Client: How does a nanobody grip a site where strand edges offer backbone hydrogen bonds, while aromatic side chains lie among charged ones? My target is a DUF6265 domain-containing protein from Pseudomonadota.

Target: MIKLLKSAMIAAALLSGACAAQAQTAAPLAVATIDDAAWLAGRWVGEGFGGQMEEAWTPPVGGQMVGHFRYWRDGQPQFYEFLMMDVVEGGVRMRVKHFNPDMVGWEEKAEWVTFEPVSAGPDALIFNGLEIRREGADRIVMTIRLRHGETITEEILRFQRAPL

Starting nanobody: QVQLVESGGGLVQAGGSLRLSCAASGSTNLILFMGWYRQAPGKQRELVAAIFVGGATEYGDFVKGRFTISRGNAKNTVYLQMNSLSVEDTAVYYCAALKFLLDGSLRMYWGQGTQVTVSS

Predicted structure:
């Protein structure tokens, strides 16, 4: 647990042995729909950066899915995210706004973090810099790209489905 | 896109104290945590202290209660109060910040470092 936090904070000094799952360019996909992401609906709990994580998504409505993310350490909230997925040319896109625990937002009004689509399949949503892969019905693995100057490493976050 | 500038390093006798400062400038609005790392000659860079956006802190095991990280009123400045210094604390101390980029990636930014030298 402490090693994972220290690894995230000093990754330039650590040679993580995790092999990057290289997303190869697939053949052109059929027209994407929000239902390609529907398996992500539910509550997911995991650990990362020495703290606790929760991500939850509601089922598709009106061509969109919405969700939230919480990060906390030692029982104290550190930040929140409001999350949305919709369909654009190229596939399923995810957009995020971040908030302090007092609900002060990080992004400007018309600004958000955007994960551009790369591909989607029955067991994976692949974005630029973020991969979400299903491992059966009750587990997901998120892989996030981390940059240290010119060096790129990957952080692997494992989540388990949990009841509300 | 984020610049980190350290200050407060220098020469100090064993048992003494120093206070390091780090100011972040540029696009600072998506920083998850800021902290301090150190690197002594021939050793790997190691975590000294970190403070998360929500105020939670983390310390390296070697700190043993001697150092305290804090954030300034503007929240773009962090301080490291170092007490009871020993020769083993001699190192270059680097400020670091972990930030989300608008393309969704995470990026660690580093300062140039400030030398701390503890003489016996």
């Amino acid at each position: 647990m402490i090693k994972l936090l220290k690894s995230a904070m000093i990754a330039a000094a650590l040679l993580s042995g995790a092999c990057a799952a290289q997303a190869q360019t697939a053949a052109p996909l059929a027209v994407a729909t929000i239902d390609d992401a529907a398996w992500l609906a539910g509550r997911w709990v995991g650990e990362g950066f020495g703290g606790q994580m929760e991500e939850a998504w509601t089922p598709p409505v009106g061509g969109q899915m919405v969700g939230h993310f919480r990060y906390w350490r030692d029982g104290q909230p550190q930040f929140y995210e409001f999350l949305m997925m919709d369909v654009v040319e190229g596939g399923v896109r995810m957009r995020v706004k971040h908030f302090n625990p007092d609900m002060v937002g990080w992004e400007e009004k018309a600004e958000w973090v955007t994960f551009e689509p790369v591909s989607a399949g029955p067991d994976a949503l692949i974005f630029n810099g973020l991969e979400i892969r299903r491992e059966g019905a009750d587990r997901i693995v998120m892989t996030i790209r981390l940059r240290h100057g010119e060096t790129i490493t990957e952080e692997i976050l494992r989540f388990q489905r949990a009841p509300l | 896109q984020v610049q980190l500038v350290e200050s407060g390093g220098g020469l100090v006798q064993a048992g003494g104290s120093l206070r390091l400062s780090c100011a972040a400038s540029g696009s600072t609005n998506l920083i998850l945590f800021m902290g301090w790392y150190r690197q002594a000659p021939g050793k790997q860079r190691e975590l000294v202290a970190a403070i998360f956006v929500g105020g939670a802190t983390e310390y390296g095991d070697f700190v043993k209660g001697r150092f305290t990280i804090s954030r300034g009123n503007a929240k773009n400045t962090v301080y490291l109060q170092m007490n009871s210094l020993s020769v083993e604390d001699t190192a270059v101390y680097y400020c670091a910040a972990l930030k989300f980029l608008l393309d969704g990636s995470l990026r660690m930014y580093w300062g140039q470092g400030t030398q701390v030298t503890v003489s016996s």

Consultant: It has to satisfy polar groups while covering greasy ones. Nothing here is measured in a lab: the structures are computed, and each effect is judged from the predicted interface. Numbering is sequential along each chain, and each variant is compared with the incumbent, the best design so far.

Client: The binder's G104, in CDR3, grazes target V113, T114 and F115. Would G104K hurt how it sticks?

Consultant: No, the prediction shows no real effect, so the start remains the incumbent. Lysine brushes those residues and target N128, while binder L102 leaves V113. The added side chain apparently finds little to hold.

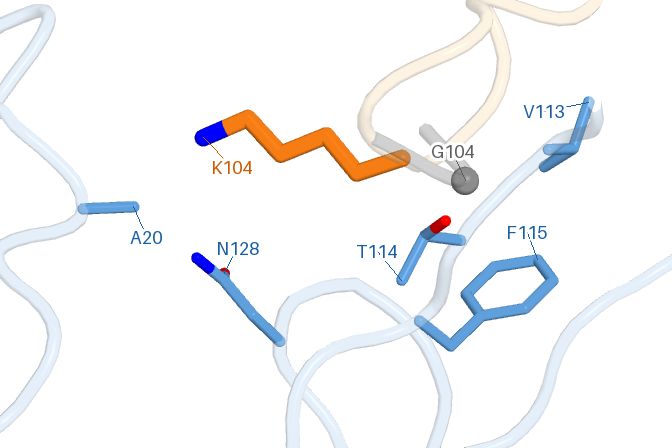
G104K near target V113, T114, F115 and N128, with the old side chain gray, the new orange and target residues blue. In every panel, a dashed line is a polar contact in that particular model; the description keeps to bonds found in a majority of the models.

Client: E58, in CDR2, touches target L5 and forms a salt bridge with R73. Does E58L gain or lose affinity?

Consultant: Neither; predicted affinity is conserved, and E58 stays. Leucine lies against target I2, L5 and R73, so nonpolar contact may offset the lost bridge.

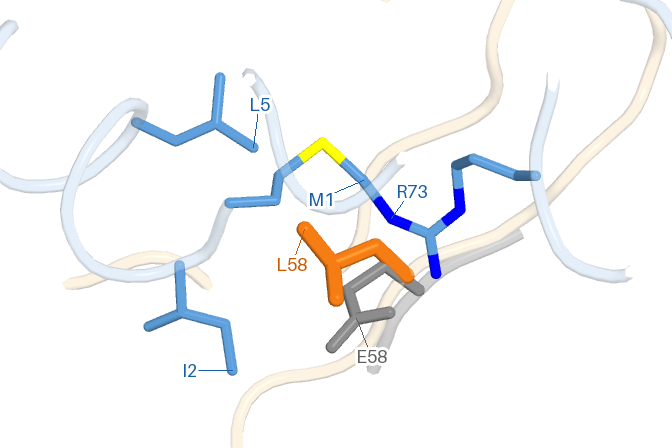
E58L with target M1, I2, L5 and R73.

Client: Back at the binder's lightly engaged G104, does G104Y represent an improvement?

Consultant: No, a predicted regression. Its pose is too uncertain to read contacts from. Perhaps a rigid ring cannot fit where flexible lysine can.

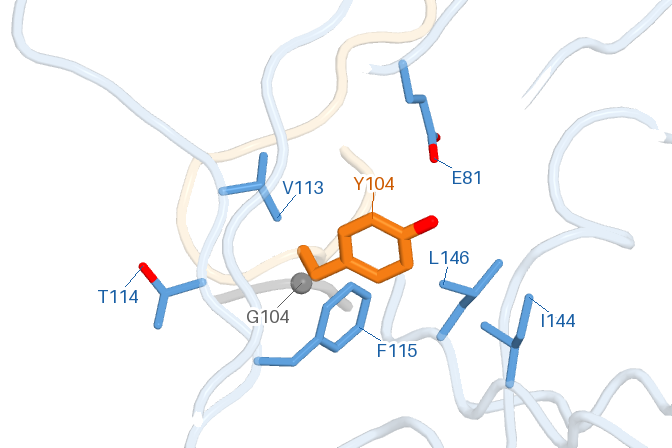
G104Y with target V113, T114, F115, I144 and L146.

Client: In CDR1, L32 touches target F79, while F33 has no consistent partner. I only have budget for improvements. Does L32F with F33Y qualify?

Consultant: It qualifies; predicted binding goes up, making this the incumbent. F32 meets target W106, and Y33 meets target L5, which binder E58 releases. Aromatic packing may help, but neither replacement can be credited alone.

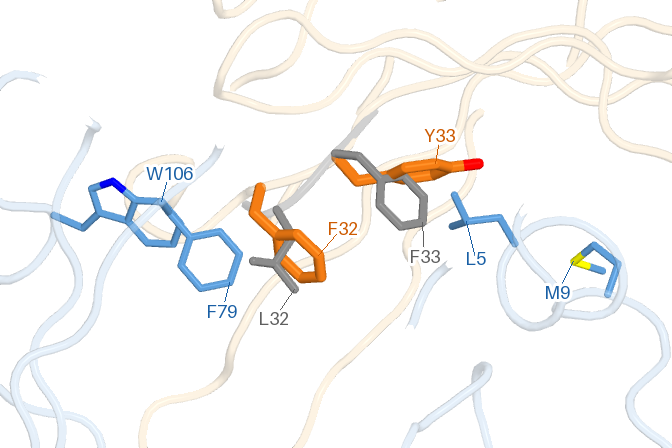
L32F and F33Y with target L5, M9, F79 and W106.

Client: Binder Y33 rests on target L5, and CDR2's G54 backbone hydrogen-bonds to target Q76 and Q78. CDR3's L102 touches target E111 and V113 and pairs backbones with T114. Do Y33D, G54E and L102N together strengthen binding?

Consultant: No, predicted binding gets far weaker, and the pose shifts. D33 still touches target L5, but E54 moves to target I2, and N102 only skims target T114 and E116. Lost backbone bonding in both loops probably contributes.

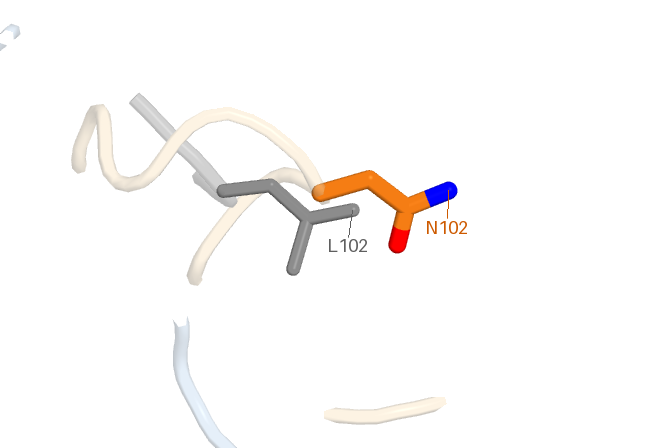
L102N, with the old binder laid onto the new pose and no target residue close enough to draw.

Client: Besides Y33 on target L5, the binder has CDR2's F52 on target Y71, R73 and Q78, and CDR3's F100 on target F79, H98 and W106. Would Y33W, F52P and F100I hurt?

Consultant: Yes, they're predicted to hurt. In a shifted pose, W33 meets target S7 and A8, I100 meets target L15 and V113, and P52 has no stable partner. Proline plausibly cannot replace a broad ring, though its effect isn't isolated.

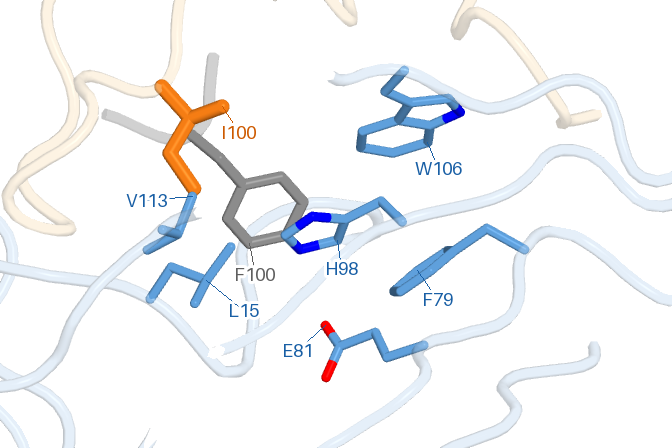
F100I with target L15, F79, H98, W106 and V113.

Client: Take F100M alone, replacing that ring against target F79, H98 and W106. Does affinity rise or fall?

Consultant: It gains predicted affinity and becomes the incumbent. M100 reaches target V113 and F115, while binder F32 picks up target H98. Flexible methionine seems to suit the neighbouring hydrophobic patch, although binder N29 loses its hydrogen bond to the target's W106 backbone.

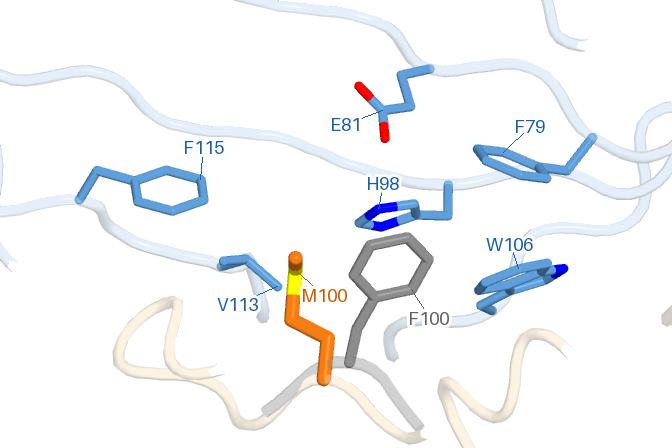
F100M with target F79, H98, W106, V113 and F115.

Client: In CDR2, V53 covers target F79 and W106, and G54 bonds to target Q76 and Q78. Is V53T with G54V an improvement?

Consultant: No, a regression is expected. T53 keeps only W106, V54 presses on target Q78, N100 and P101, and binder F52 and A56 lose contacts. Bulk at 54 may displace the loop, and threonine may suit the aromatic patch less.

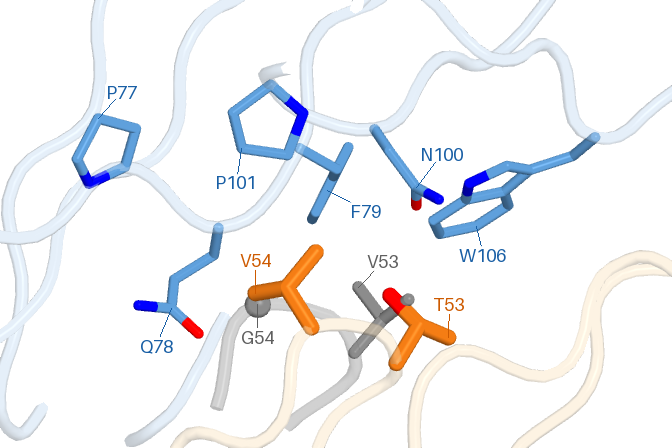
V53T and G54V with target Q78, F79, N100, P101 and W106.

Client: CDR3's D103 only brushes target T114. Does D103S earn a place in my budget?

Consultant: It doesn't; predicted binding is flat, so the incumbent stands. Serine brushes T114 too, suggesting that the charge contributes little.

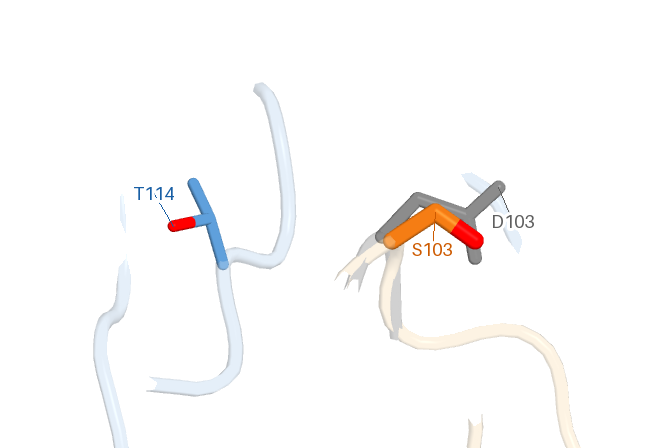
D103S beside target T114.

Client: CDR3's R107 lies against target R147, positive beside positive. Does R107E strengthen binding?

Consultant: No, modelled binding gets weaker. Glutamate keeps the contact and forms a salt bridge with R147, so the contacts don't explain the loss.

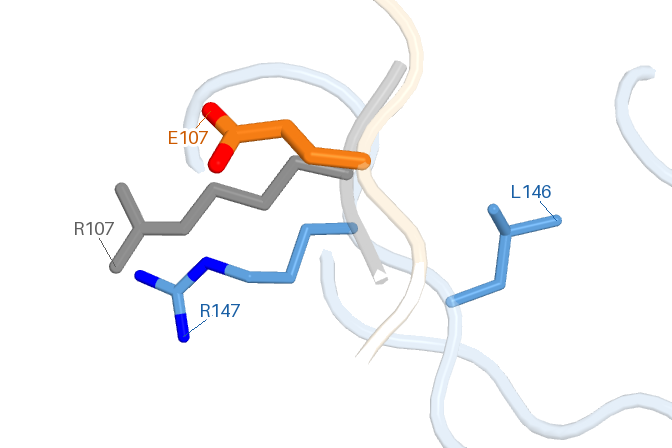
R107E with target L146 and R147.

Client: The binder's G54 and G55 backbones both bond to target Q78, and its L102 engages target E111 and T114. Would G54A, G55L and L102Q hurt?

Consultant: Yes, they're predicted to hurt badly. A54 touches target Q78 and P101, L55 finds no lasting partner, and Q102 keeps the T114 backbone pairing but leaves E111. The glycines' hydrogen bonds vanish, a likely cause, though blame can't be divided.

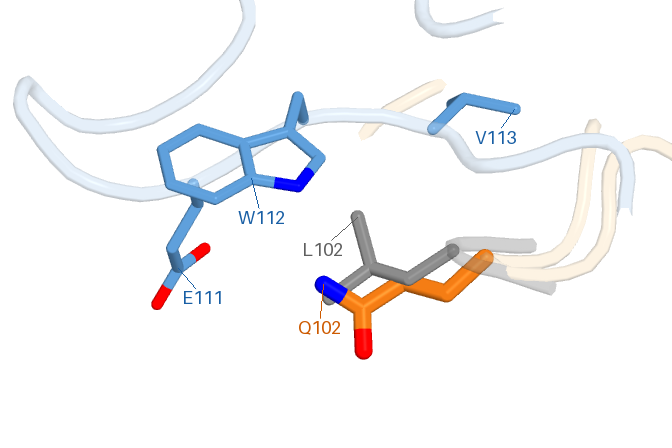
L102Q with target E111, W112 and V113.

Client: CDR3's S105 has no regular contact with the target. Does S105G gain or lose affinity?

Consultant: Neither; computed affinity holds, and the incumbent is unchanged. Glycine skims target F115, G129, I144 and R145, and binder L106 gains target F49, apparently too little to matter.

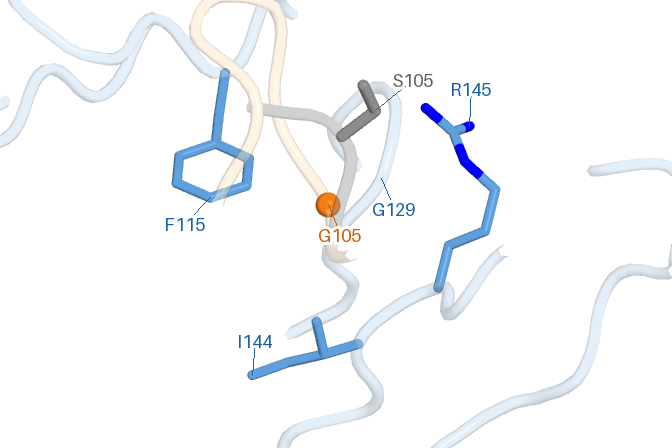
S105G with target F115, G129, I144 and R145.

Client: Binder F52 sits on target Y71, R73 and Q78, binder V53 on target F79 and W106, and binder G104 near target T114. Do F52Y, V53Q and G104F improve binding?

Consultant: No, a large predicted regression. The pose shifts, putting Y52 on target S7, Q53 on target N100 and W106, and F104 against target residues including L15, V113 and F115. Binder G54 loses its Q78 bond, so the new packing seemingly comes at the expense of CDR2's seating.

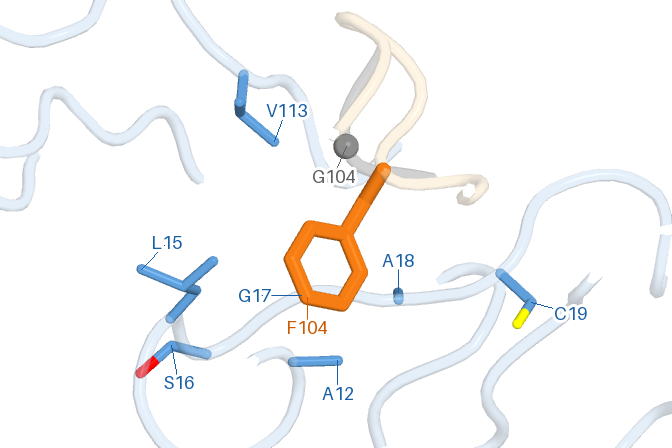
G104F with target A12, L15, S16, G17 and V113.

Client: Does G54S alone qualify for my budget, at the glycine bonding to target Q76 and Q78?

Consultant: It doesn't; predicted binding goes down. Serine hydrogen-bonds to Q78, but binder F52, V53 and A56 lose target Q78, F79 and R73, respectively. Even a small side chain seems to unseat this turn, consistent with every other variant at 54.

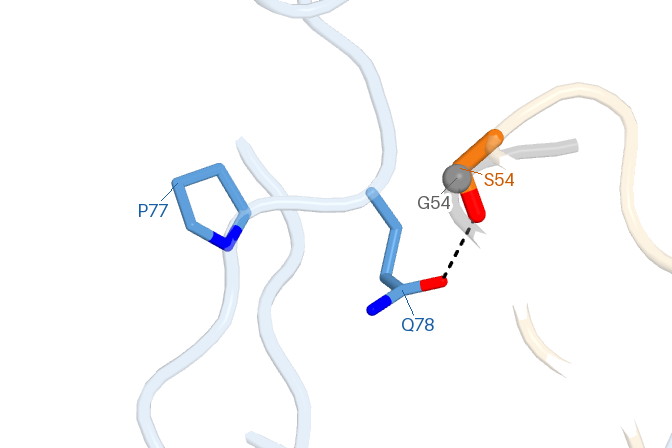
G54S with target P77 and Q78.

Client: Binder M100 touches target V113 and F115, binder D103 grazes target T114, and binder S105 lacks a partner. Do M100F, D103S and S105G together strengthen binding?

Consultant: Yes, they strengthen predicted binding, and all are kept. F100 returns to target F79, H98 and W106, while S103 and G105 make only glancing contact. Binder G104 now pairs backbones with target T114, and binder N29 and L106 regain target W106 and F49, respectively. Separately, D103S and S105G are neutral and methionine beats phenylalanine, so the replacements probably cooperate in reshaping CDR3.

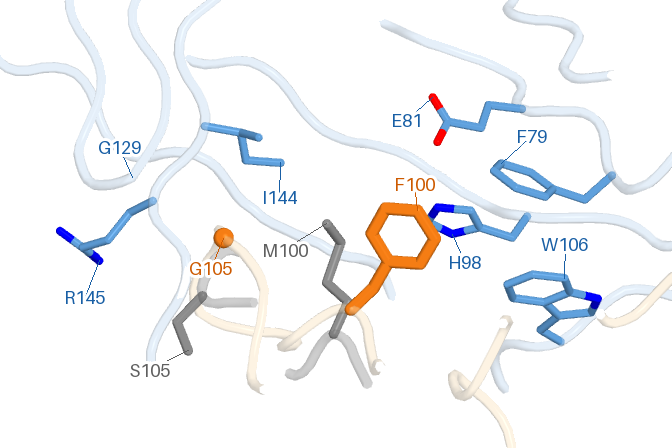
M100F and S105G with target F79, H98, W106, G129, I144 and R145.

Client: Which design is best overall?

Consultant: That one, predicted to bind far better than the start. It carries L32F, F33Y, D103S and S105G.

Final nanobody: QVQLVESGGGLVQAGGSLRLSCAASGSTNLIFYMGWYRQAPGKQRELVAAIFVGGATEYGDFVKGRFTISRGNAKNTVYLQMNSLSVEDTAVYYCAALKFLLSGGLRMYWGQGTQVTVSS

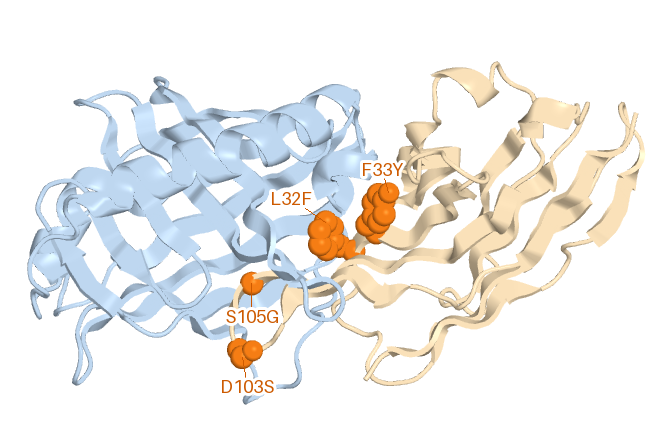
The final complex, with the target pale blue, the binder pale orange and side chains that differ from the start as orange spheres.

Client: So what does this target want?

Consultant: The predictions favor hydrophobic cover for target F79 and W106, supplied by binder F32, V53 and F100, with methionine also workable at 100, depending on its neighbours. Binder Y33 covers target L5. In CDR2, they favor F52 against target Y71, R73 and Q78, and a glycine turn bonding to Q78, with the clearest evidence for G54. CDR3 pairs backbones with target T114 through L102 and G104, and with target R145 and R147 through L106, with M108 also bonding to R147. Small residues at binder 103 and 105 suit that arrangement alongside F100.

They disfavor side chains at binder 54, aromatic rings at 104, and R107E despite its salt bridge. Replacing binder F52, V53, G55 or L102 also looks risky, though that evidence comes only from combined replacements.